# Side-chain edits to a minibinder against a RimI-like acetylase

A glutamate projects from a helix at the centre of this site, with an arginine one turn away. The target is the ribosomal protein S18 acetylase RimI-like enzyme from Verrucomicrobiaceae, and the binder is a 92-residue miniprotein. All structures and outcomes here are computed predictions, not laboratory measurements.

Target sequence: MECTIRQAKSEDAAGIAHLIKVLGYGLKADDVPARLEDYANDASRVFVAVHESGALVGFLSFHAIPLFHEPGALGRITAMAIDPEHERQGIGTALVGAAEEFARVCDCLRVEVTSGDRREKDAHVFYAKLGYASDCRRFLKRLEKTPS

Starting binder: MAKVTEEDVEEAKEEFEEQLKREEGEDVEAEIEIELIEDNVLEVTVEGEKAKARIDPDEPGSMEVSEGMSYLMIGLLATLSFRLAERLRRKR

Computed backbone of the complex, before any changes:
């Protein structure tokens, strides 16, 4: 099976929206272009995996965030999804590899990701094989949107 | 059209090799061969595994992958795709 890893383009919107449903979020295809614009800068990338059939079978979104207390940046994988019918074929590994090299281009000192609770065991095995360590707890606080 | 040179390839290879040593240890070595086979197309061999890298200044990080490709090869393809695409952009 052959696959191409590349930067996302606006025509990938429908495929990306489908994969975001795999994560359990309801982002619609019409909303994806705005999200891609948010990532259209020197410190951000959205990578897609395109199967040789032409189908979009994976994506990964990434930001590099400058660190205040150290020279360099923190790389953050903000989302990743793989088509369930194409899991365990190396697509996730390839997407992470592309993101890590982009992180090095951005002078990132480390790359981090947060996995969801429902798939925590599978994500831990996957990322551990790629050299990621689970080392801290996430603390979360919801902030209410300002009324318009 | 700007073209990747053999010097560009050797520099990118050296950068990757230094990256490996920094991240995996000074004792780490990998057998890496990279050959320009067409304009902006490289054949890459890592520990006997072969792949191709197509360098496009408008698609940094673009790479073709196959099932079972090693993480070392993925890292090298990504390095080549990003670093050499940037060098082509600077030449334009």
């Amino acid at each position: 099976m052959e696959c191409t890893i590349r930067q996302a383009k606006s025509e990938d919107a429908a495929g990306i929206a489908h994969l975001i449903k795999v994560l359990g979020y309801g982002l619609k295809a019409d909303d994806v272009p705005a999200r891609l614009e948010d990532y259209a800068n020197d410190a951000s990338r959205v990578f897609v995996a395109v199967h040789e059939s032409g189908a979009l079978v994976g994506f990964l979104s990434f930001h590099a965030i400058p660190l205040f207390h150290e020279p360099g940046a923190l790389g953050r994988i903000t989302a990743m999804a793989i088509d369930p019918e194409h899991e365990r074929q190396g697509i996730g590994t390839a997407l992470v590899g592309a993101a890590e090299e982009f992180a090095r281009v951005c002078d990132c000192l480390r790359v981090e990701v947060t996995s969801g609770d429902r798939r925590e065991k599978d994500a831990h095995v996957f990322y551990a094989k790629l050299g990621y360590a689970s080392d801290c707890r996430r603390f979360l606080k919801r902030l209410e949107k300002t009324p318009s | 059209m700007a073209k990747v040179t053999e010097e560009d390839v050797e520099e990118a290879k050296e950068e990757f090799e230094e990256q490996l040593k920094r991240e995996e240890g000074e004792d780490v070595e990998a057998e890496i061969e990279i050959e320009l086979i067409e304009d902006n197309v490289l054949e890459v061999t890592v520990e006997g595994e072969k792949a191709k890298a197509r360098i496009d200044p408008d698609e940094p990080g673009s790479m073709e992958v196959s099932e079972g490709m090693s993480y070392l090869m993925i890292g090298l393809l990504a390095t080549l795709s990003f670093r050499l695409a940037e060098r082509l952009r600077r030449k334009r």

In the starting design, binder helix 2 lies along the target helix carrying that glutamate, E101, while binder helix 1 reaches the arginine, R104. Binder strand 4 pairs with the target's N-terminal strand. Each trial edits the best binder so far, called the baseline.

## Strand 4 and helix 2

In trial 1, with the starting design as the baseline, E64T and S66R are predicted to raise affinity. On strand 4, E64 only grazes target C3 and T4, whereas T64 packs against target E2. Position 66 stays in marginal contact with target M1 and E2. Threonine suits strands, and the pair makes the charge near E2 more positive; either effect could help. Both edits are carried forward.

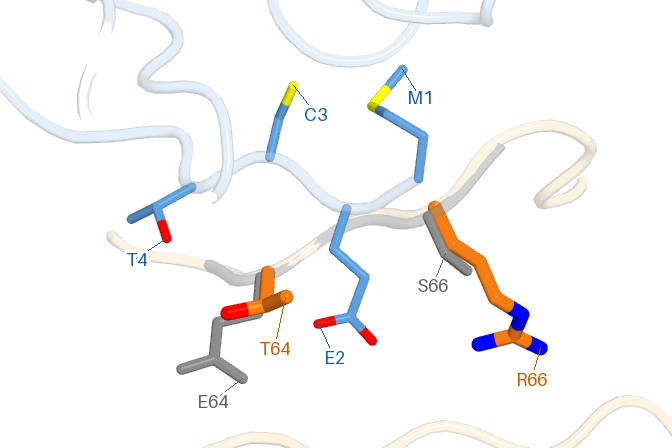
E64T and S66R beside target M1, E2, C3 and T4, with old side chains gray, new ones orange and target residues blue. These views use one predicted model apiece and draw its polar contacts as dashes; the text counts only contacts that most of the models share.

Given F82L and A85S in helix 2, the trial 2 variant is expected to surpass the baseline in binding. L82 keeps the phenylalanine's packing on target E101, F102 and V105 but no longer reaches F47. Neither residue at 85 makes lasting contact. Elsewhere, binder P60 gains a backbone hydrogen bond to target R45, binder I74 meets target G97, and binder R83 loses its salt bridge to E101. The gain cannot be assigned to either edit, and both are kept.

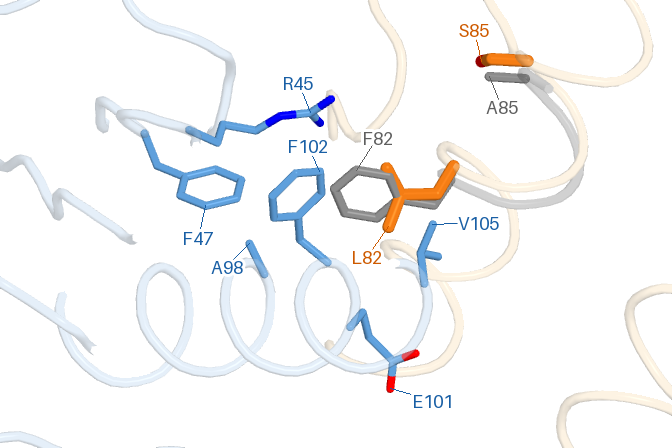
F82L and A85S with target F47, E101, F102 and V105.

Relative to the baseline, G61P and V65A in trial 3 make the predicted interaction far weaker, and the variant has no reliable placement. In the baseline, loop residue G61 brushes target I5 and R45, while V65 forms a backbone hydrogen bond with target C3 and packs on C3, I5 and A94. Alanine would underfill that nonpolar space, and proline could distort the approach to the strand. Either might explain the loss.

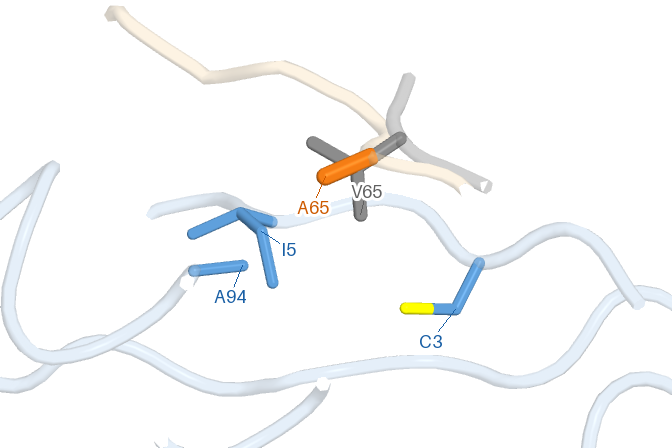
V65A laid onto the baseline pose, with target C3, I5 and A94.

## The loops flanking strand 4

Trial 4 tests E67Y: predicted binding holds steady. Both residues form a backbone hydrogen bond with target M1 and pack on target Q89, so the negative charge appears unnecessary in this loop. The baseline keeps E67.

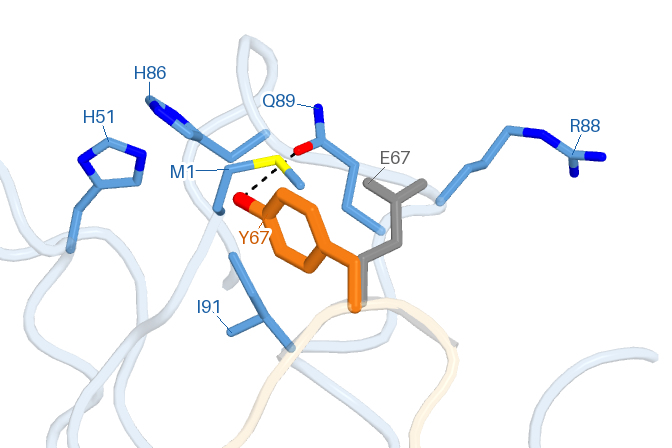
E67Y with target M1, R88 and Q89.

In trial 5, E67G and A78G are predicted to lower affinity. G67 retains the backbone bond to target M1 but loses the packing on Q89. In helix 2, A78 rests against target E101, which G78 scarcely reaches. Lost packing or glycine's flexibility at either position could be responsible, and neither edit is kept.

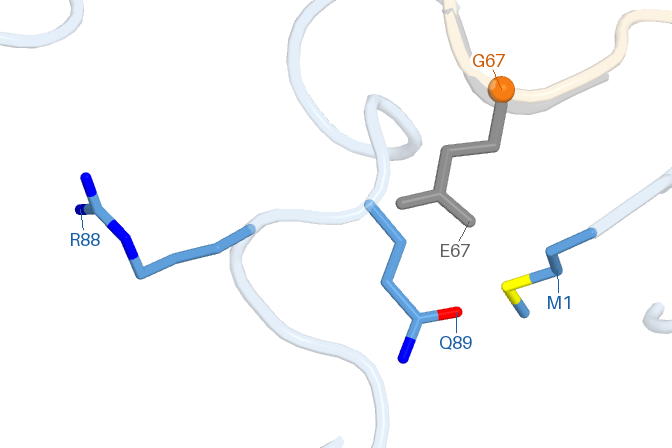
E67G with target M1, R88 and Q89.

Given E23D and P60Y, the trial 6 variant is expected to bind far less well than the baseline, and its position on the target is uncertain. In the baseline, E23 of helix 1 forms a salt bridge with target R104, and the P60 backbone hydrogen-bonds to target Q7 and R45. Aspartate may be too short for the bridge, or tyrosine may reshape the loop; the trial cannot separate the two.

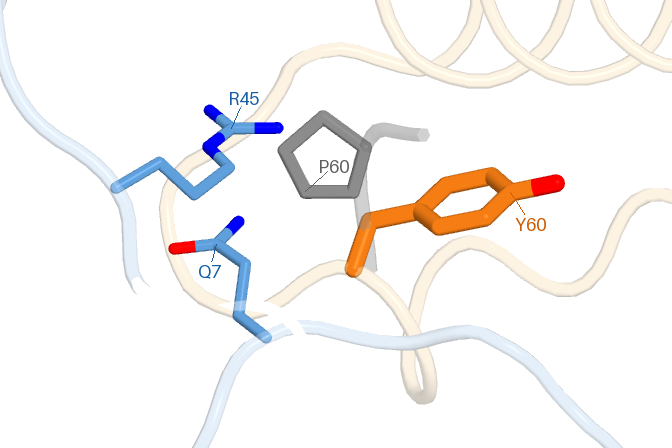
P60Y laid onto the baseline pose, with target Q7 and R45.

## Around target E101

Relative to the baseline, T79S in trial 7 makes the modelled interaction stronger. T79 in helix 2 hydrogen-bonds to target E101, whereas S79 makes only glancing contact. The contacts do not explain the gain, although a smaller side chain may ease the fit between helices. T79S joins the baseline.

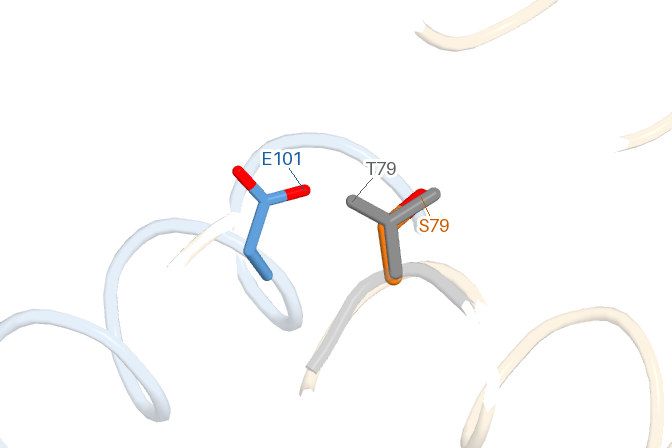
T79S beside target E101.

Trial 8 pairs F16Y and Q19E in helix 1: predicted binding stays about the same. Either ring at 16 only skims target E101. Q19 hydrogen-bonds to E101 and packs on target R104; E19 keeps the packing and adds a salt bridge to R104, but puts a like charge near E101. Attraction and repulsion may cancel. Binder S79 gains a hydrogen bond and R83 a salt bridge to E101, with no net benefit. Neither edit is kept.

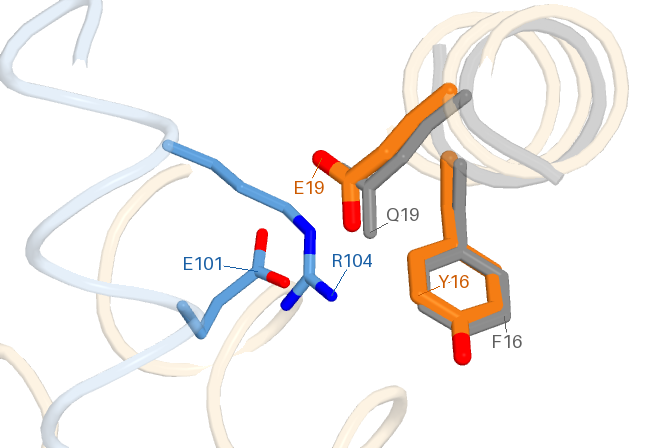
Q19E and F16Y with target E101 and R104.

In trial 9, F16Q and R66Y are predicted to lower affinity sharply. Q16, like F16, hardly meets target E101. R66 packs on target E2 in this baseline, whereas Y66 only grazes M1 and E2. New packing by binder S62 on target R6 and binder I74 on target T93 does not compensate. The loss may reflect removing a positive charge near E2, or removing a nonpolar residue that supports the binder's fold.

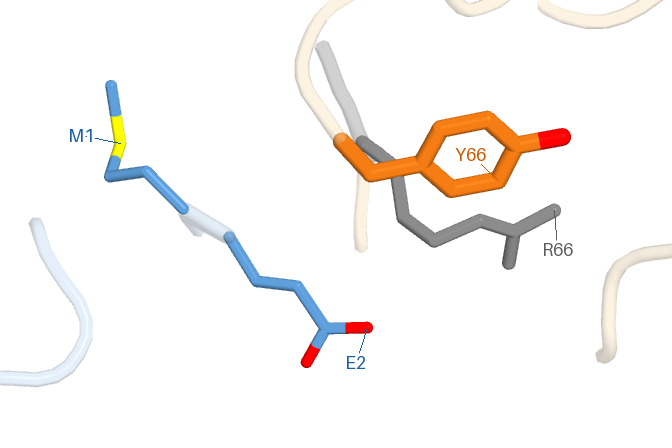
R66Y beside target M1 and E2.

## The K9 contact and the helical face

Given E59G alone, the trial 10 variant is expected to fall far short of the baseline in binding. The loop glutamate forms a salt bridge with target K9, while glycine makes no lasting contact. Binder P60 trades its backbone bond to target Q7 for packing, and binder M63 loses contact with target A98. The salt bridge probably helps anchor this loop, though glycine's flexibility may also contribute.

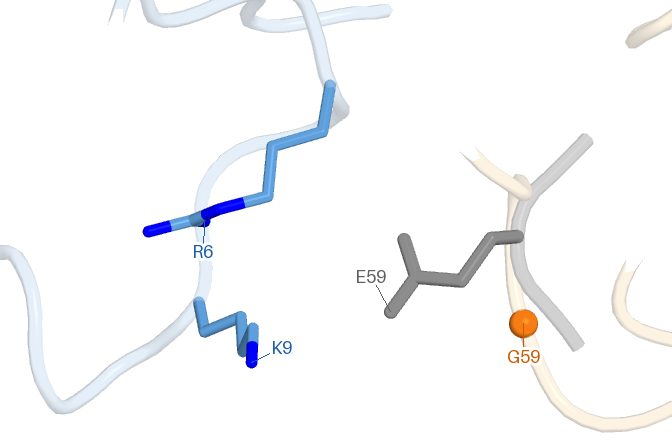
E59G with target R6 and K9.

Relative to the baseline, Q19R in trial 11 leaves the predicted interaction about as strong. R19 replaces the hydrogen bond to target E101 with a salt bridge and still packs on target R104, now with like charges close together. Binder S79 also hydrogen-bonds to E101. Mirroring Q19E, this suggests that either charge here meets both a partner and an opponent. Q19 stays.

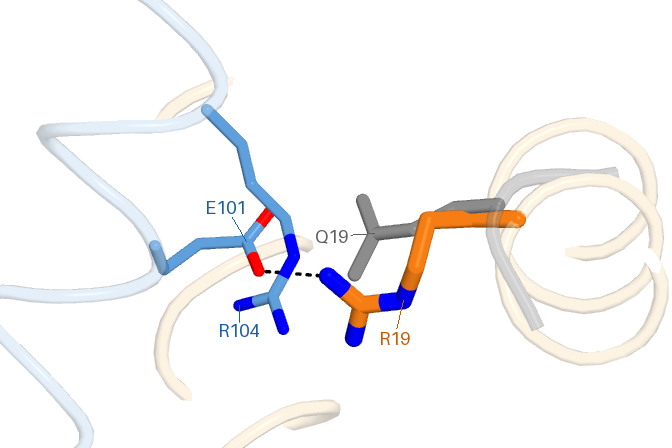
Q19R with target E101 and R104.

Trial 12 restores phenylalanine with L82F: computed binding is essentially unchanged. The ring regains target F47 and keeps E101, F102 and V105. Binder S62 packs on target R6, while binder P60 loses its bond to target Q7. This patch apparently accepts either hydrophobic residue, which cautions against crediting leucine alone for trial 2. L82 stays.

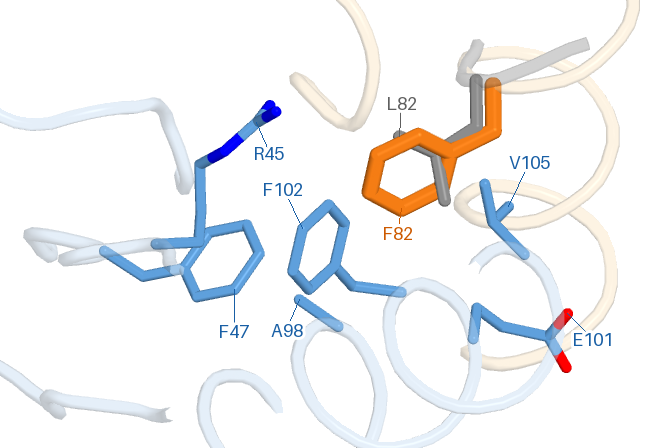
L82F with target F47, E101, F102 and V105.

In trial 13, I74N and R83D in helix 2 are predicted to reduce affinity greatly, leaving no dependable model of the complex. In the baseline, I74 packs on target A94 and G97, and R83 only brushes target V105. Asparagine would put a polar group against a nonpolar surface, while aspartate would add negative charge near target E101. Either could be damaging.

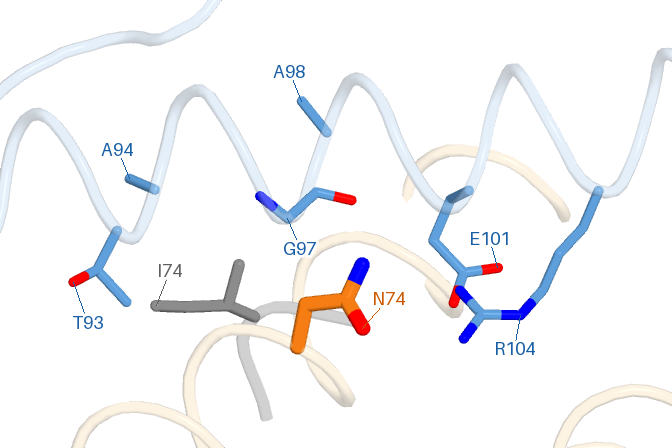
I74N laid onto the baseline pose, with target T93, A94, G97 and A98.

Given Q19L, the trial 14 variant is expected to roughly equal the baseline in binding. Leucine gives up the hydrogen bond to target E101 but still packs on target R104, and binder S79 picks up a bond to E101. Every residue tried at 19 packs on R104, which may matter more than polarity. The edit is not kept.

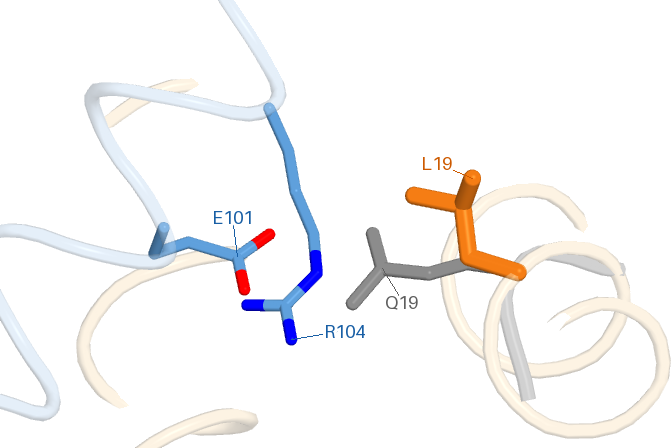
Q19L with target E101 and R104.

## The strand margins and helix 2

Relative to the baseline, F16L and S62Q in trial 15 leave modelled binding neither stronger nor weaker. L16 loses the faint contact with target E101. Loop residue Q62 packs on target T4 and R6, which serine only skims. The added contact brings no evident gain, and neither edit is kept.

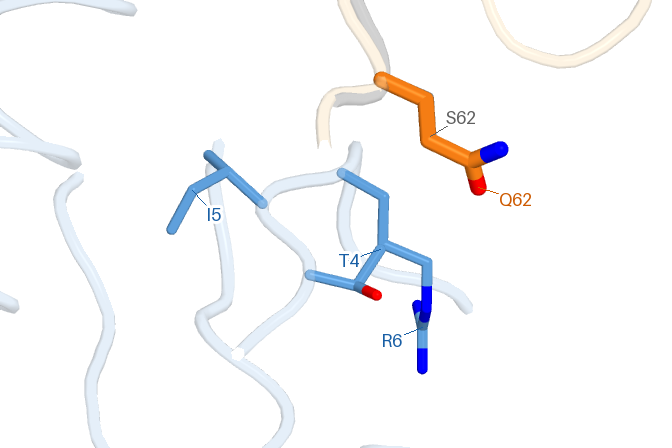
S62Q with target T4, I5 and R6.

Trial 16 combines E67F and R83L: predicted binding stays level. F67 preserves the backbone bond to target M1 and the packing on Q89, as tyrosine does. L83 loses a marginal contact with target V105, and binder S62 gains a hydrogen bond to the backbone of target I5. Arginine at 83 appears dispensable, and the baseline stands.

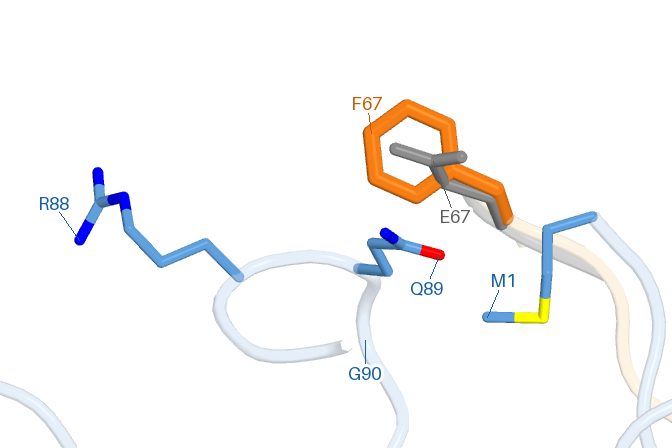
E67F with target M1, R88 and Q89.

In trial 17, I74L and L82F are predicted to lower affinity. L74 packs on target T93 and A94, whereas I74 covers A94 and G97. F82 again reaches target F47, and binder S62 packs on target R6. Because L82F alone is neutral, I74L is the likely cause, perhaps because leucine's branching fits less well over G97. Neither edit is kept.

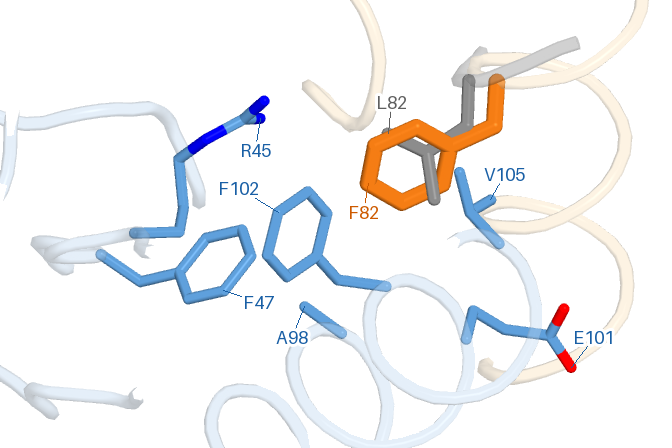
L82F with target F47, E101, F102 and V105.

## The complete interface

The best design overall comes from trial 7 and carries E64T, S66R, F82L, A85S and T79S. It is predicted to bind far better than the starting design, with a confidently modelled interface.

Final binder: MAKVTEEDVEEAKEEFEEQLKREEGEDVEAEIEIELIEDNVLEVTVEGEKAKARIDPDEPGSMTVREGMSYLMIGLLASLSLRLSERLRRKR

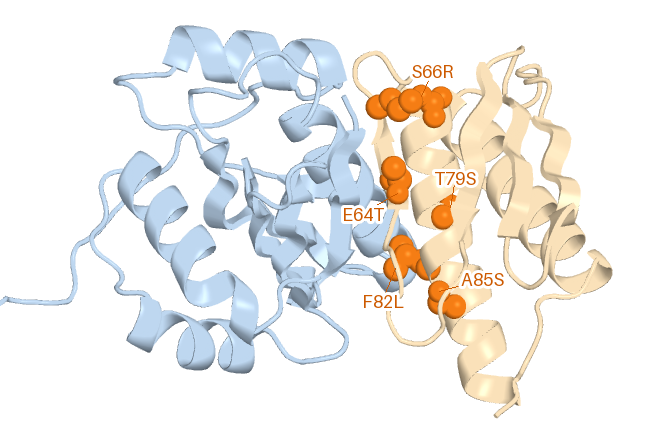
The final complex, with the target pale blue, the binder pale orange and side chains that differ from the start as orange spheres.

## What the target wants from a binder

The predictions favor a strand that pairs with target M1, C3 and I5 through the backbone of binder residues 67, 65 and 63. Nonpolar M63 and V65 pack against target I5, A94 and A98, while T64 and R66, introduced together, sit by target E2. The clearest single requirement is binder E59, an acidic partner for target K9.

Along the target helix, they favor isoleucine at binder position 74, serine over threonine at 79, and leucine or phenylalanine at 82. Binder A78 against target E101, E23 bridging to target R104, and the P60 bond to target Q7 are worth preserving, though none is edited alone. Binder Y71, which packs on target T93, G97 and L130 and hydrogen-bonds to E100, is untested. Binder positions 19 and 67 accept varied side chains that retain their packing.

The predictions argue against glycine at binder position 59 and probably leucine at 74. G61P with V65A, E67G with A78G, E23D with P60Y, F16Q with R66Y, and I74N with R83D are unfavorable as pairs. Extra salt bridges around target E101 and R104 bring no predicted gain in the variants tried.